User: The target is a DUF4248 domain-containing protein from Parabacteroides: MTDEKRKIERAWGYQELALKYFPDSKPECASVQLRRWIKLSGELTARLTACGWRPGRKVLTPRQVACIVDHLGEP

The starting antibody Fv is: VH: QVQLVQSGAEVKKPGASVKVSCKASGYNFTTGFIHWVRQAPGQGLEWMGWIYFENGQTNYTQMFQGRVTMTRDTSISTAYMEVSRLRSDDTAVYYCARLTYKLRRPGVILVWGKGTTVTVSS VL: QSALTQPPSASGSPGQSVTISCTGTSSDVDGFDFVSWYQQHPGKAPKLMIYEVSKRSSGVPDRFSGSKSGNTASLTVSGLQAEDEADYYCSSHDSNGNPVFGGGTKLTVL

Model: Every structure and change in binding described here is predicted, not measured.

User: I number each chain sequentially, with H: for heavy, L: for light and no prefix for the target. H:Y52 rests against R47, and H:Y101 against H71. Does H:Y52D with H:Y101S weaken binding?

Model: No, predicted binding looks about the same, so the start remains the working design. H:D52 and H:E54 form salt bridges with R47, while H:S101 loses H71. The gains may offset the lost aromatic packing.

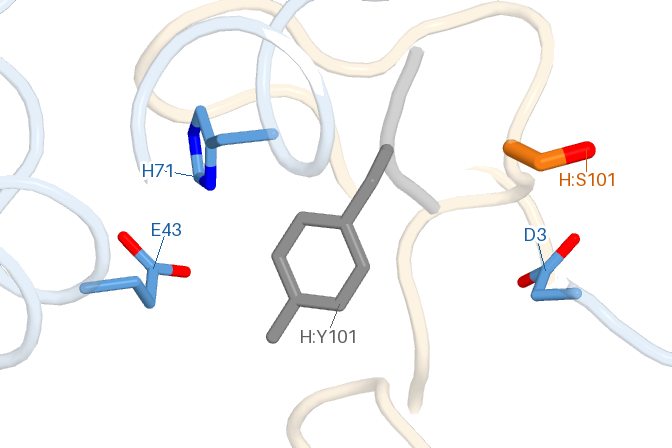
H:Y101S is shown with the old side chain gray, the new one orange, and target D3, E43 and H71 blue. In every panel, a dashed line is a polar contact in that particular model; the description keeps to bonds found in a majority of the models.

User: H:R104 lies against W37 and shares a backbone hydrogen bond with L72. What is the expected effect of H:R104E plus H:Y52R, at the R47 contact?

Model: They are expected to diminish binding greatly. No reliable pose emerges, so repulsion between H:R52 and R47 is only a guess.

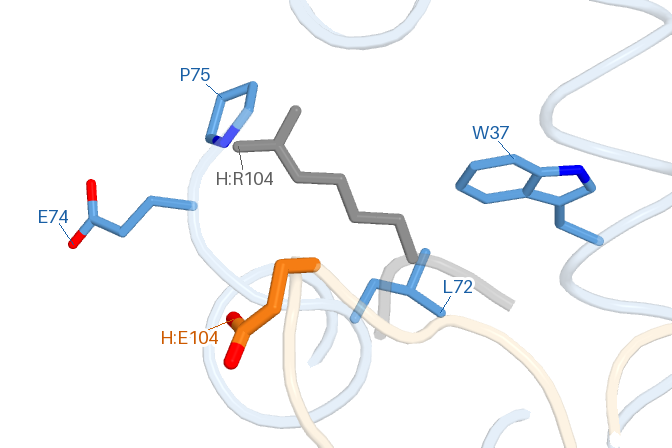
H:R104E is overlaid on the earlier pose beside target W37, L72 and E74.

User: H:F33 covers E43, A46 and R47, H:Y52 meets R47, and H:N55 grazes A50. Where does a candidate with H:F33I, H:Y52F and H:N55S land relative to the working design?

Model: Far below it in the prediction, with no dependable pose. Losing the H:F33 ring may matter, but no substitution is isolated.

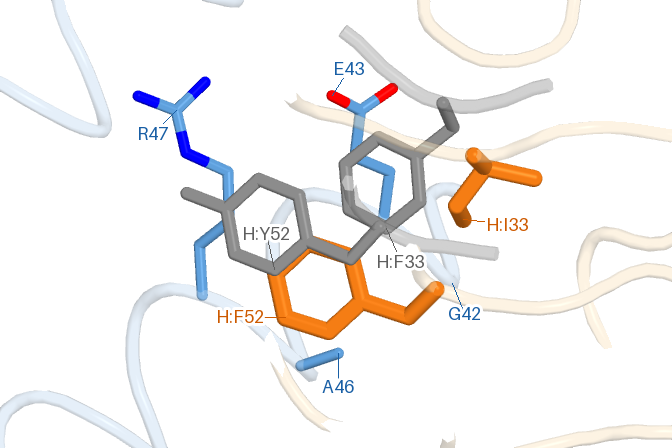
H:F33I and H:Y52F appear with target E43, A46 and R47.

User: H:L103 only brushes L72, as L:H93 does L40. Does H:L103F with L:H93R weaken binding?

Model: No, the pair is predicted to strengthen it, and both are carried forward. L:R93 forms a salt bridge with E43, while H:F103 makes no lasting contact, so the new charge pair is the likelier cause. H:R105 takes over W37 from H:R104, which also loses its bond to L72.

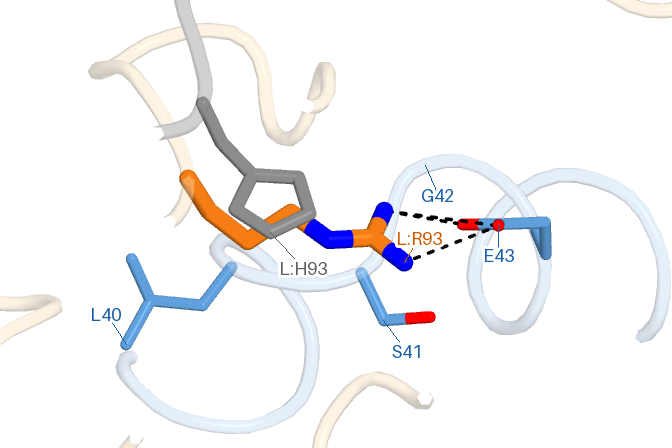
L:H93R appears with target L40 and E43.

User: H:F33 spans E43, A46 and R47, and H:P106 sits against L40. What should I expect from H:F33N with H:P106V?

Model: Much weaker predicted binding, and no trustworthy pose. A small polar asparagine may be a poor replacement for a ring lying along a helix, though removing proline could also reshape CDR-H3.

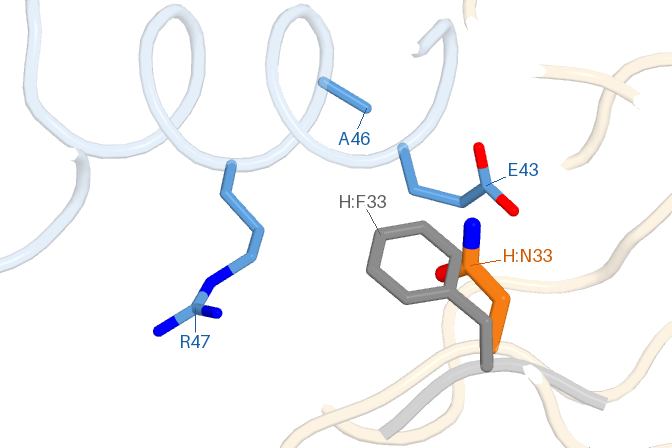
H:F33N is overlaid on the earlier pose beside target E43, A46 and R47.

User: H:F53 and H:F103 have no stable target contact, while H:P106 meets L40. Where does the H:F53I, H:F103I and H:P106L candidate land?

Model: Above the working design in predicted binding, so all three are kept. H:L106 nestles against W37, L40 and S41, with a backbone hydrogen bond to S41, and H:R105 gains a bond to the E74 backbone. Neither isoleucine engages the target, so leucine's fuller coverage of this hydrophobic patch is a plausible, though unisolated, cause.

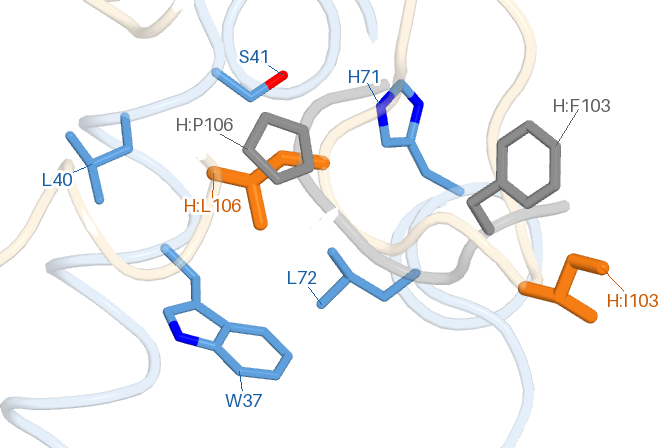
H:P106L and H:F103I appear with target W37, L40, S41 and L72.

User: L:F34 leans on W37 and L40, and L:N96 skims K39 and G42. Does L:F34W with L:N96S weaken binding?

Model: Yes, it is predicted to. L:W34 keeps both partners and L:S96 skims K39, but H:L106 loses W37 and H:R105 its E74 bond. The larger ring may crowd CDR-H3.

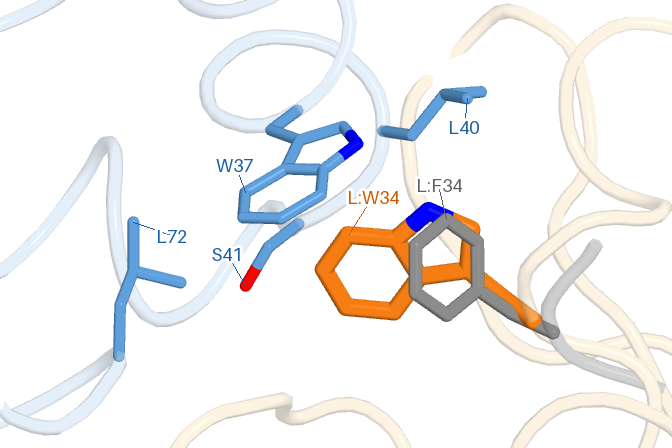
L:F34W appears with target W37 and L40.

User: L:D30 holds R36 through packing, a salt bridge and a backbone hydrogen bond. L:R93 touches L40 and pairs with E43. What is the expected effect of L:D30E with L:R93H?

Model: Binding is expected to fall sharply. L:E30 still pairs with R36, though the backbone bond and the salt bridge from L:D33 to R36 disappear. L:H93 loses E43, probably because histidine is shorter and mostly uncharged.

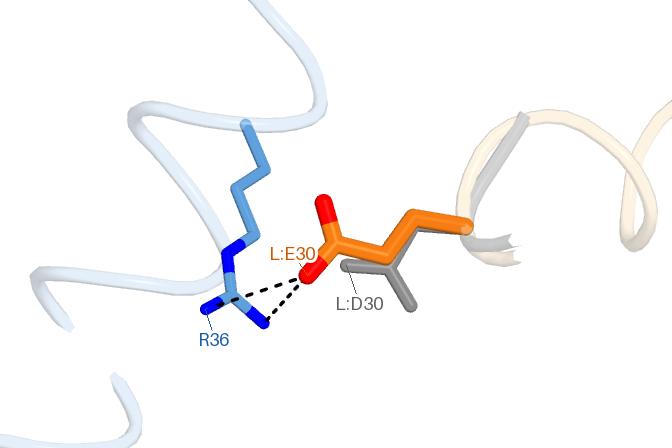
L:D30E appears with target R36.

User: H:Y101 hydrogen-bonds to R47 and lies against it and H71. Where does H:Y101R land when combined with L:D30G and L:R93K, at the R36 and E43 contacts?

Model: Far below the working design, as modelled. H:R101 pairs with D70 and L:K93 retains E43, but L:G30 releases R36, as does L:D33. The new charge pair apparently cannot make up for losses around R36 and R47.

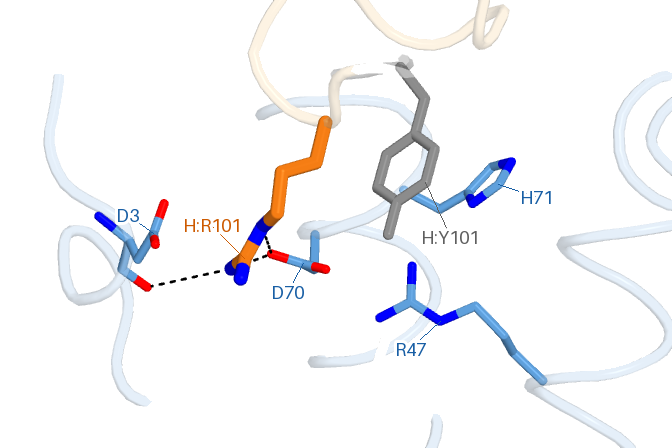
H:Y101R appears with target R47, D70 and H71.

User: H:W50 covers E43 and A46. H:R105 lies along Y21 and W37 and hydrogen-bonds to the L72 and E74 backbone. Does H:W50Y with H:R105V weaken binding?

Model: Yes, predicted binding drops. H:Y50 only skims G42, E43 and A46, and H:V105 just grazes H71. Both seem too small to preserve the packing, and valine's side chain cannot donate hydrogen bonds.

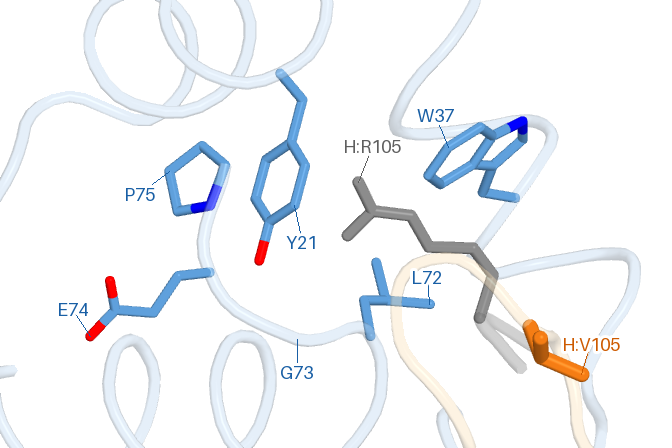
H:R105V appears with target Y21, W37, L72 and E74.

User: What should I expect from H:R105G with L:R93H, replacing the arginines at Y21 and W37 and at L40 and E43?

Model: Weaker predicted binding. H:G105 makes only a backbone bond with L72, and L:H93 scarcely reaches L40 and E43. The lost aromatic contacts and salt bridge could both contribute.

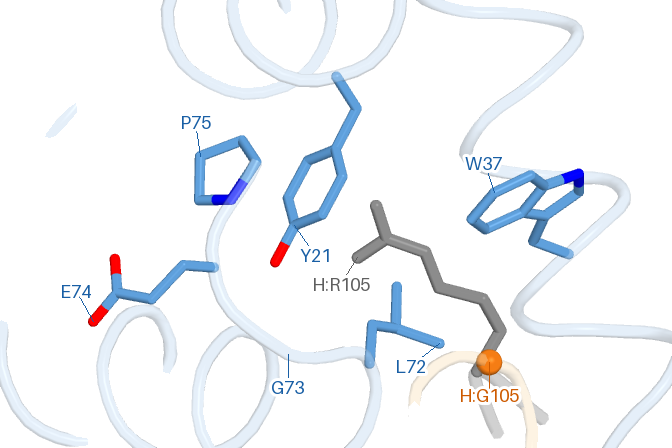
H:R105G appears with target Y21, W37, L72 and E74.

User: H:W50 rests on E43 and A46, while H:N55 brushes A50. Where does H:W50Y with H:N55I land?

Model: Below the working design in the prediction. H:I55 still only brushes A50, H:Y50 hardly reaches G42 and A46, and H:R105 loses its E74 bond. Tryptophan's broader ring probably fits this helix better.

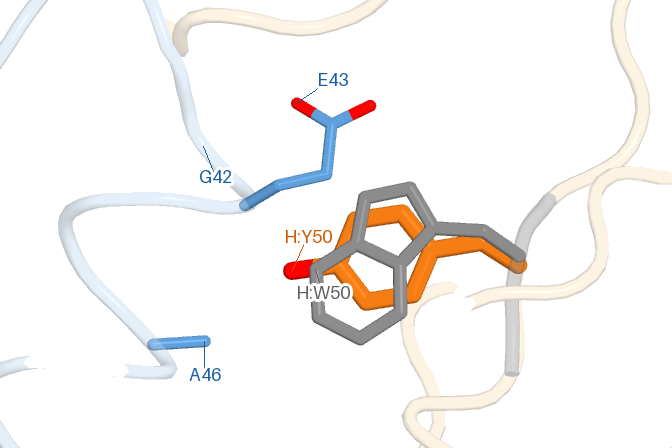
H:W50Y appears with target G42, E43 and A46.

User: H:F33 contacts the E43 helix, H:R105 the Y21 and W37 patch, and L:D30 contacts R36. Do H:F33A, H:R105K and L:D30G weaken binding?

Model: Yes, the predicted loss is large. The pose is too uncertain to assign contacts, but disturbing three anchors together may be too much.

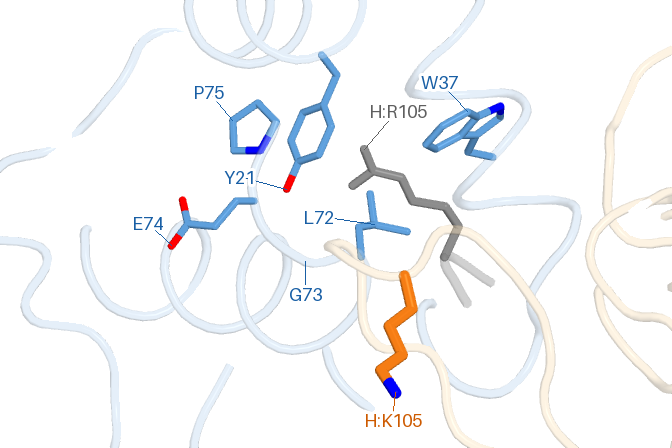
H:R105K is overlaid on the earlier pose beside target Y21, W37 and E74.

User: Returning to the arginines that meet W37 and E43, what is the expected effect of H:R105G with L:R93L?

Model: They are expected to diminish binding. H:G105 has no lasting contact, and L:L93 only grazes L40. H:R104 picks up W37, but that seems insufficient to replace the hydrogen bonds and salt bridge.

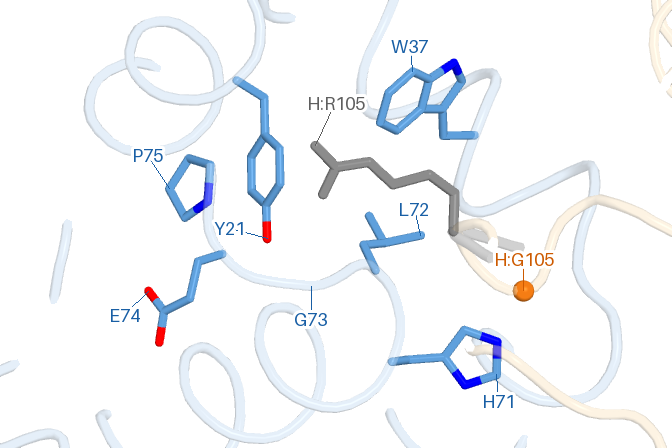
H:R105G appears with target Y21, W37, H71 and E74.

User: H:Q57 hardly touches A46, while H:R105 engages Y21, W37, L72 and E74. Where does H:Q57Y with H:R105Y land?

Model: Below the working design, as computed. H:Y57 finds no stable partner, and H:Y105 merely brushes L72. Bulk alone apparently cannot replace arginine's flexible reach and multiple hydrogen-bond donors.

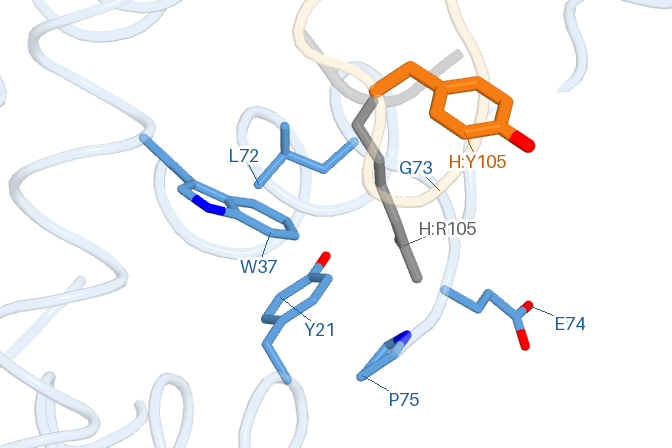
H:R105Y appears with target Y21, W37, L72 and E74.

User: H:Y101 meets R47 and H71, H:L106 covers W37, L40 and S41, and L:R93 pairs with E43. Do H:Y101L, H:L106P and L:R93H weaken binding?

Model: Yes, in the prediction, and the pose shifts. H:L101 has a backbone hydrogen bond to H71, H:P106 disengages, and L:H93 loses the salt bridge. H:T100 now bonds to E43, seemingly without compensating.

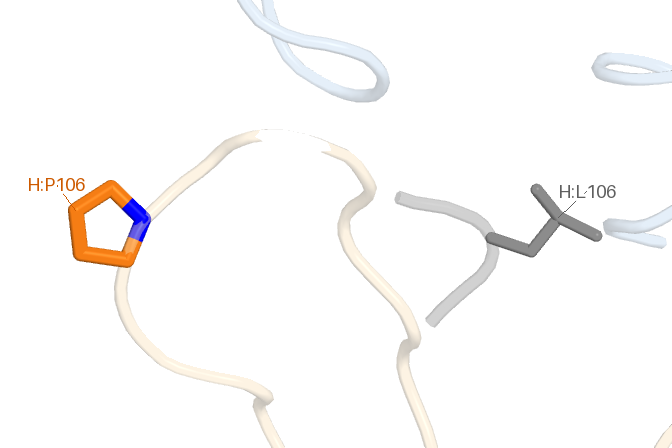
H:L106P is shown with the old binder overlaid on the new pose and no target residue near enough to draw.

User: H:R104 now has no stable contact, while L:D30 grips R36. What should I expect from H:R104G with L:D30E?

Model: They are expected to enhance binding, and both join the working design. H:G104 just brushes L72, and L:E30 keeps the packing and backbone bond with R36 but not the salt bridge. These contacts do not explain the gain.

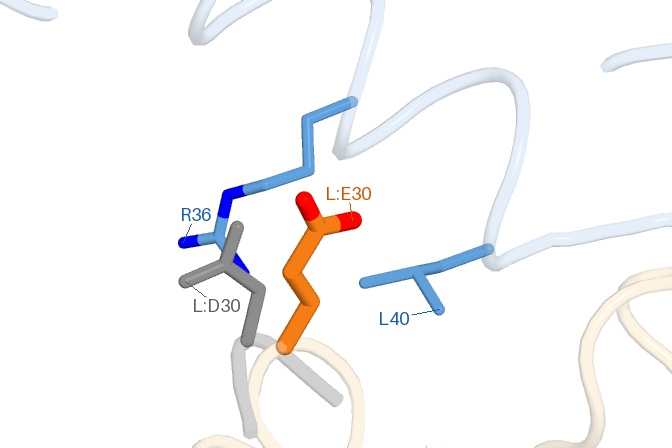
L:D30E appears with target R36 and L40.

User: L:S57 makes no lasting contact, and L:R93 meets L40 and E43. Where does L:S57P with L:R93L land?

Model: Far below the working design in predicted binding. L:P57 stays unengaged, and L:L93 touches L40 but cannot pair with E43. H:W50 also loses E43, and H:K102 its salt bridge with D70. The missing charge at L:93 is the likelier cause, though a proline effect is possible.

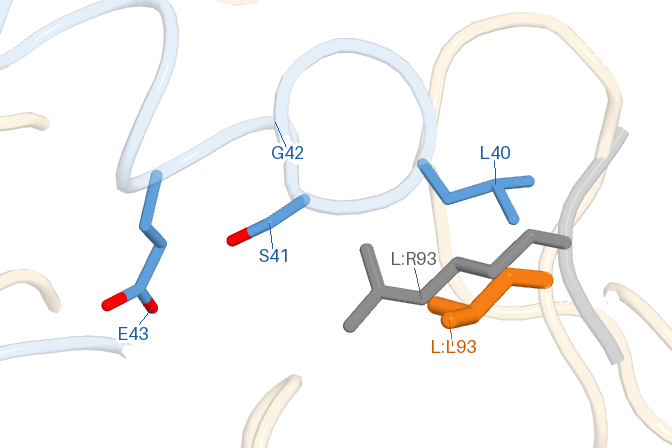
L:R93L appears with target L40 and E43.

User: Which design comes out best overall?

Model: The one carrying H:F53I, H:L103I, H:R104G, H:P106L, L:D30E and L:H93R. It is predicted to bind far better than the start, with a confidently modelled interface.

Its sequence is: VH: QVQLVQSGAEVKKPGASVKVSCKASGYNFTTGFIHWVRQAPGQGLEWMGWIYIENGQTNYTQMFQGRVTMTRDTSISTAYMEVSRLRSDDTAVYYCARLTYKIGRLGVILVWGKGTTVTVSS VL: QSALTQPPSASGSPGQSVTISCTGTSSDVEGFDFVSWYQQHPGKAPKLMIYEVSKRSSGVPDRFSGSKSGNTASLTVSGLQAEDEADYYCSSRDSNGNPVFGGGTKLTVL

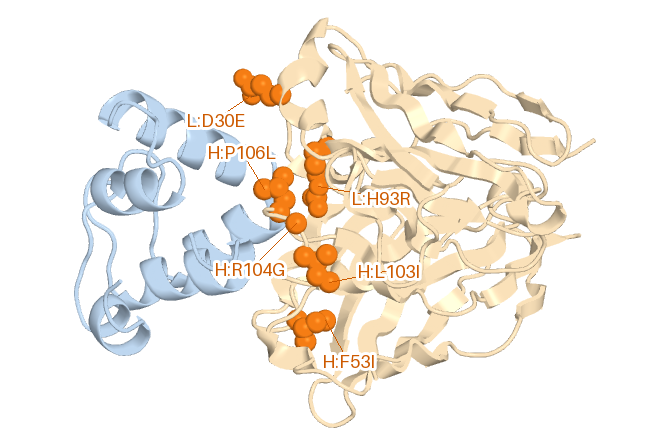
The final complex shows the target pale blue, the binder pale orange, and side chains that differ from the start as orange spheres.

User: What does this target want from a binder?

Model: The predictions favor a positive charge facing E43, supplied by L:R93, with aromatic rings along the same helix: H:F33 and H:W50 over E43 and A46, and H:Y52 and H:Y101 at R47. Around W37 and L40, they favor hydrophobic side chains of moderate size, H:L106 and L:F34. Arginine suits H:105, where it can lie against Y21 and W37 while bonding to the L72 and E74 backbone. Acidic residues at L:30 and L:33 face R36, and H:K102 pairs with D70.

Candidates fare worse in the predictions when they replace H:R105 or L:R93, even with lysine, shrink H:F33 or H:W50, enlarge L:F34, or put glycine at L:30. Because the substitutions always come in groups, each of these single-position preferences is an inference.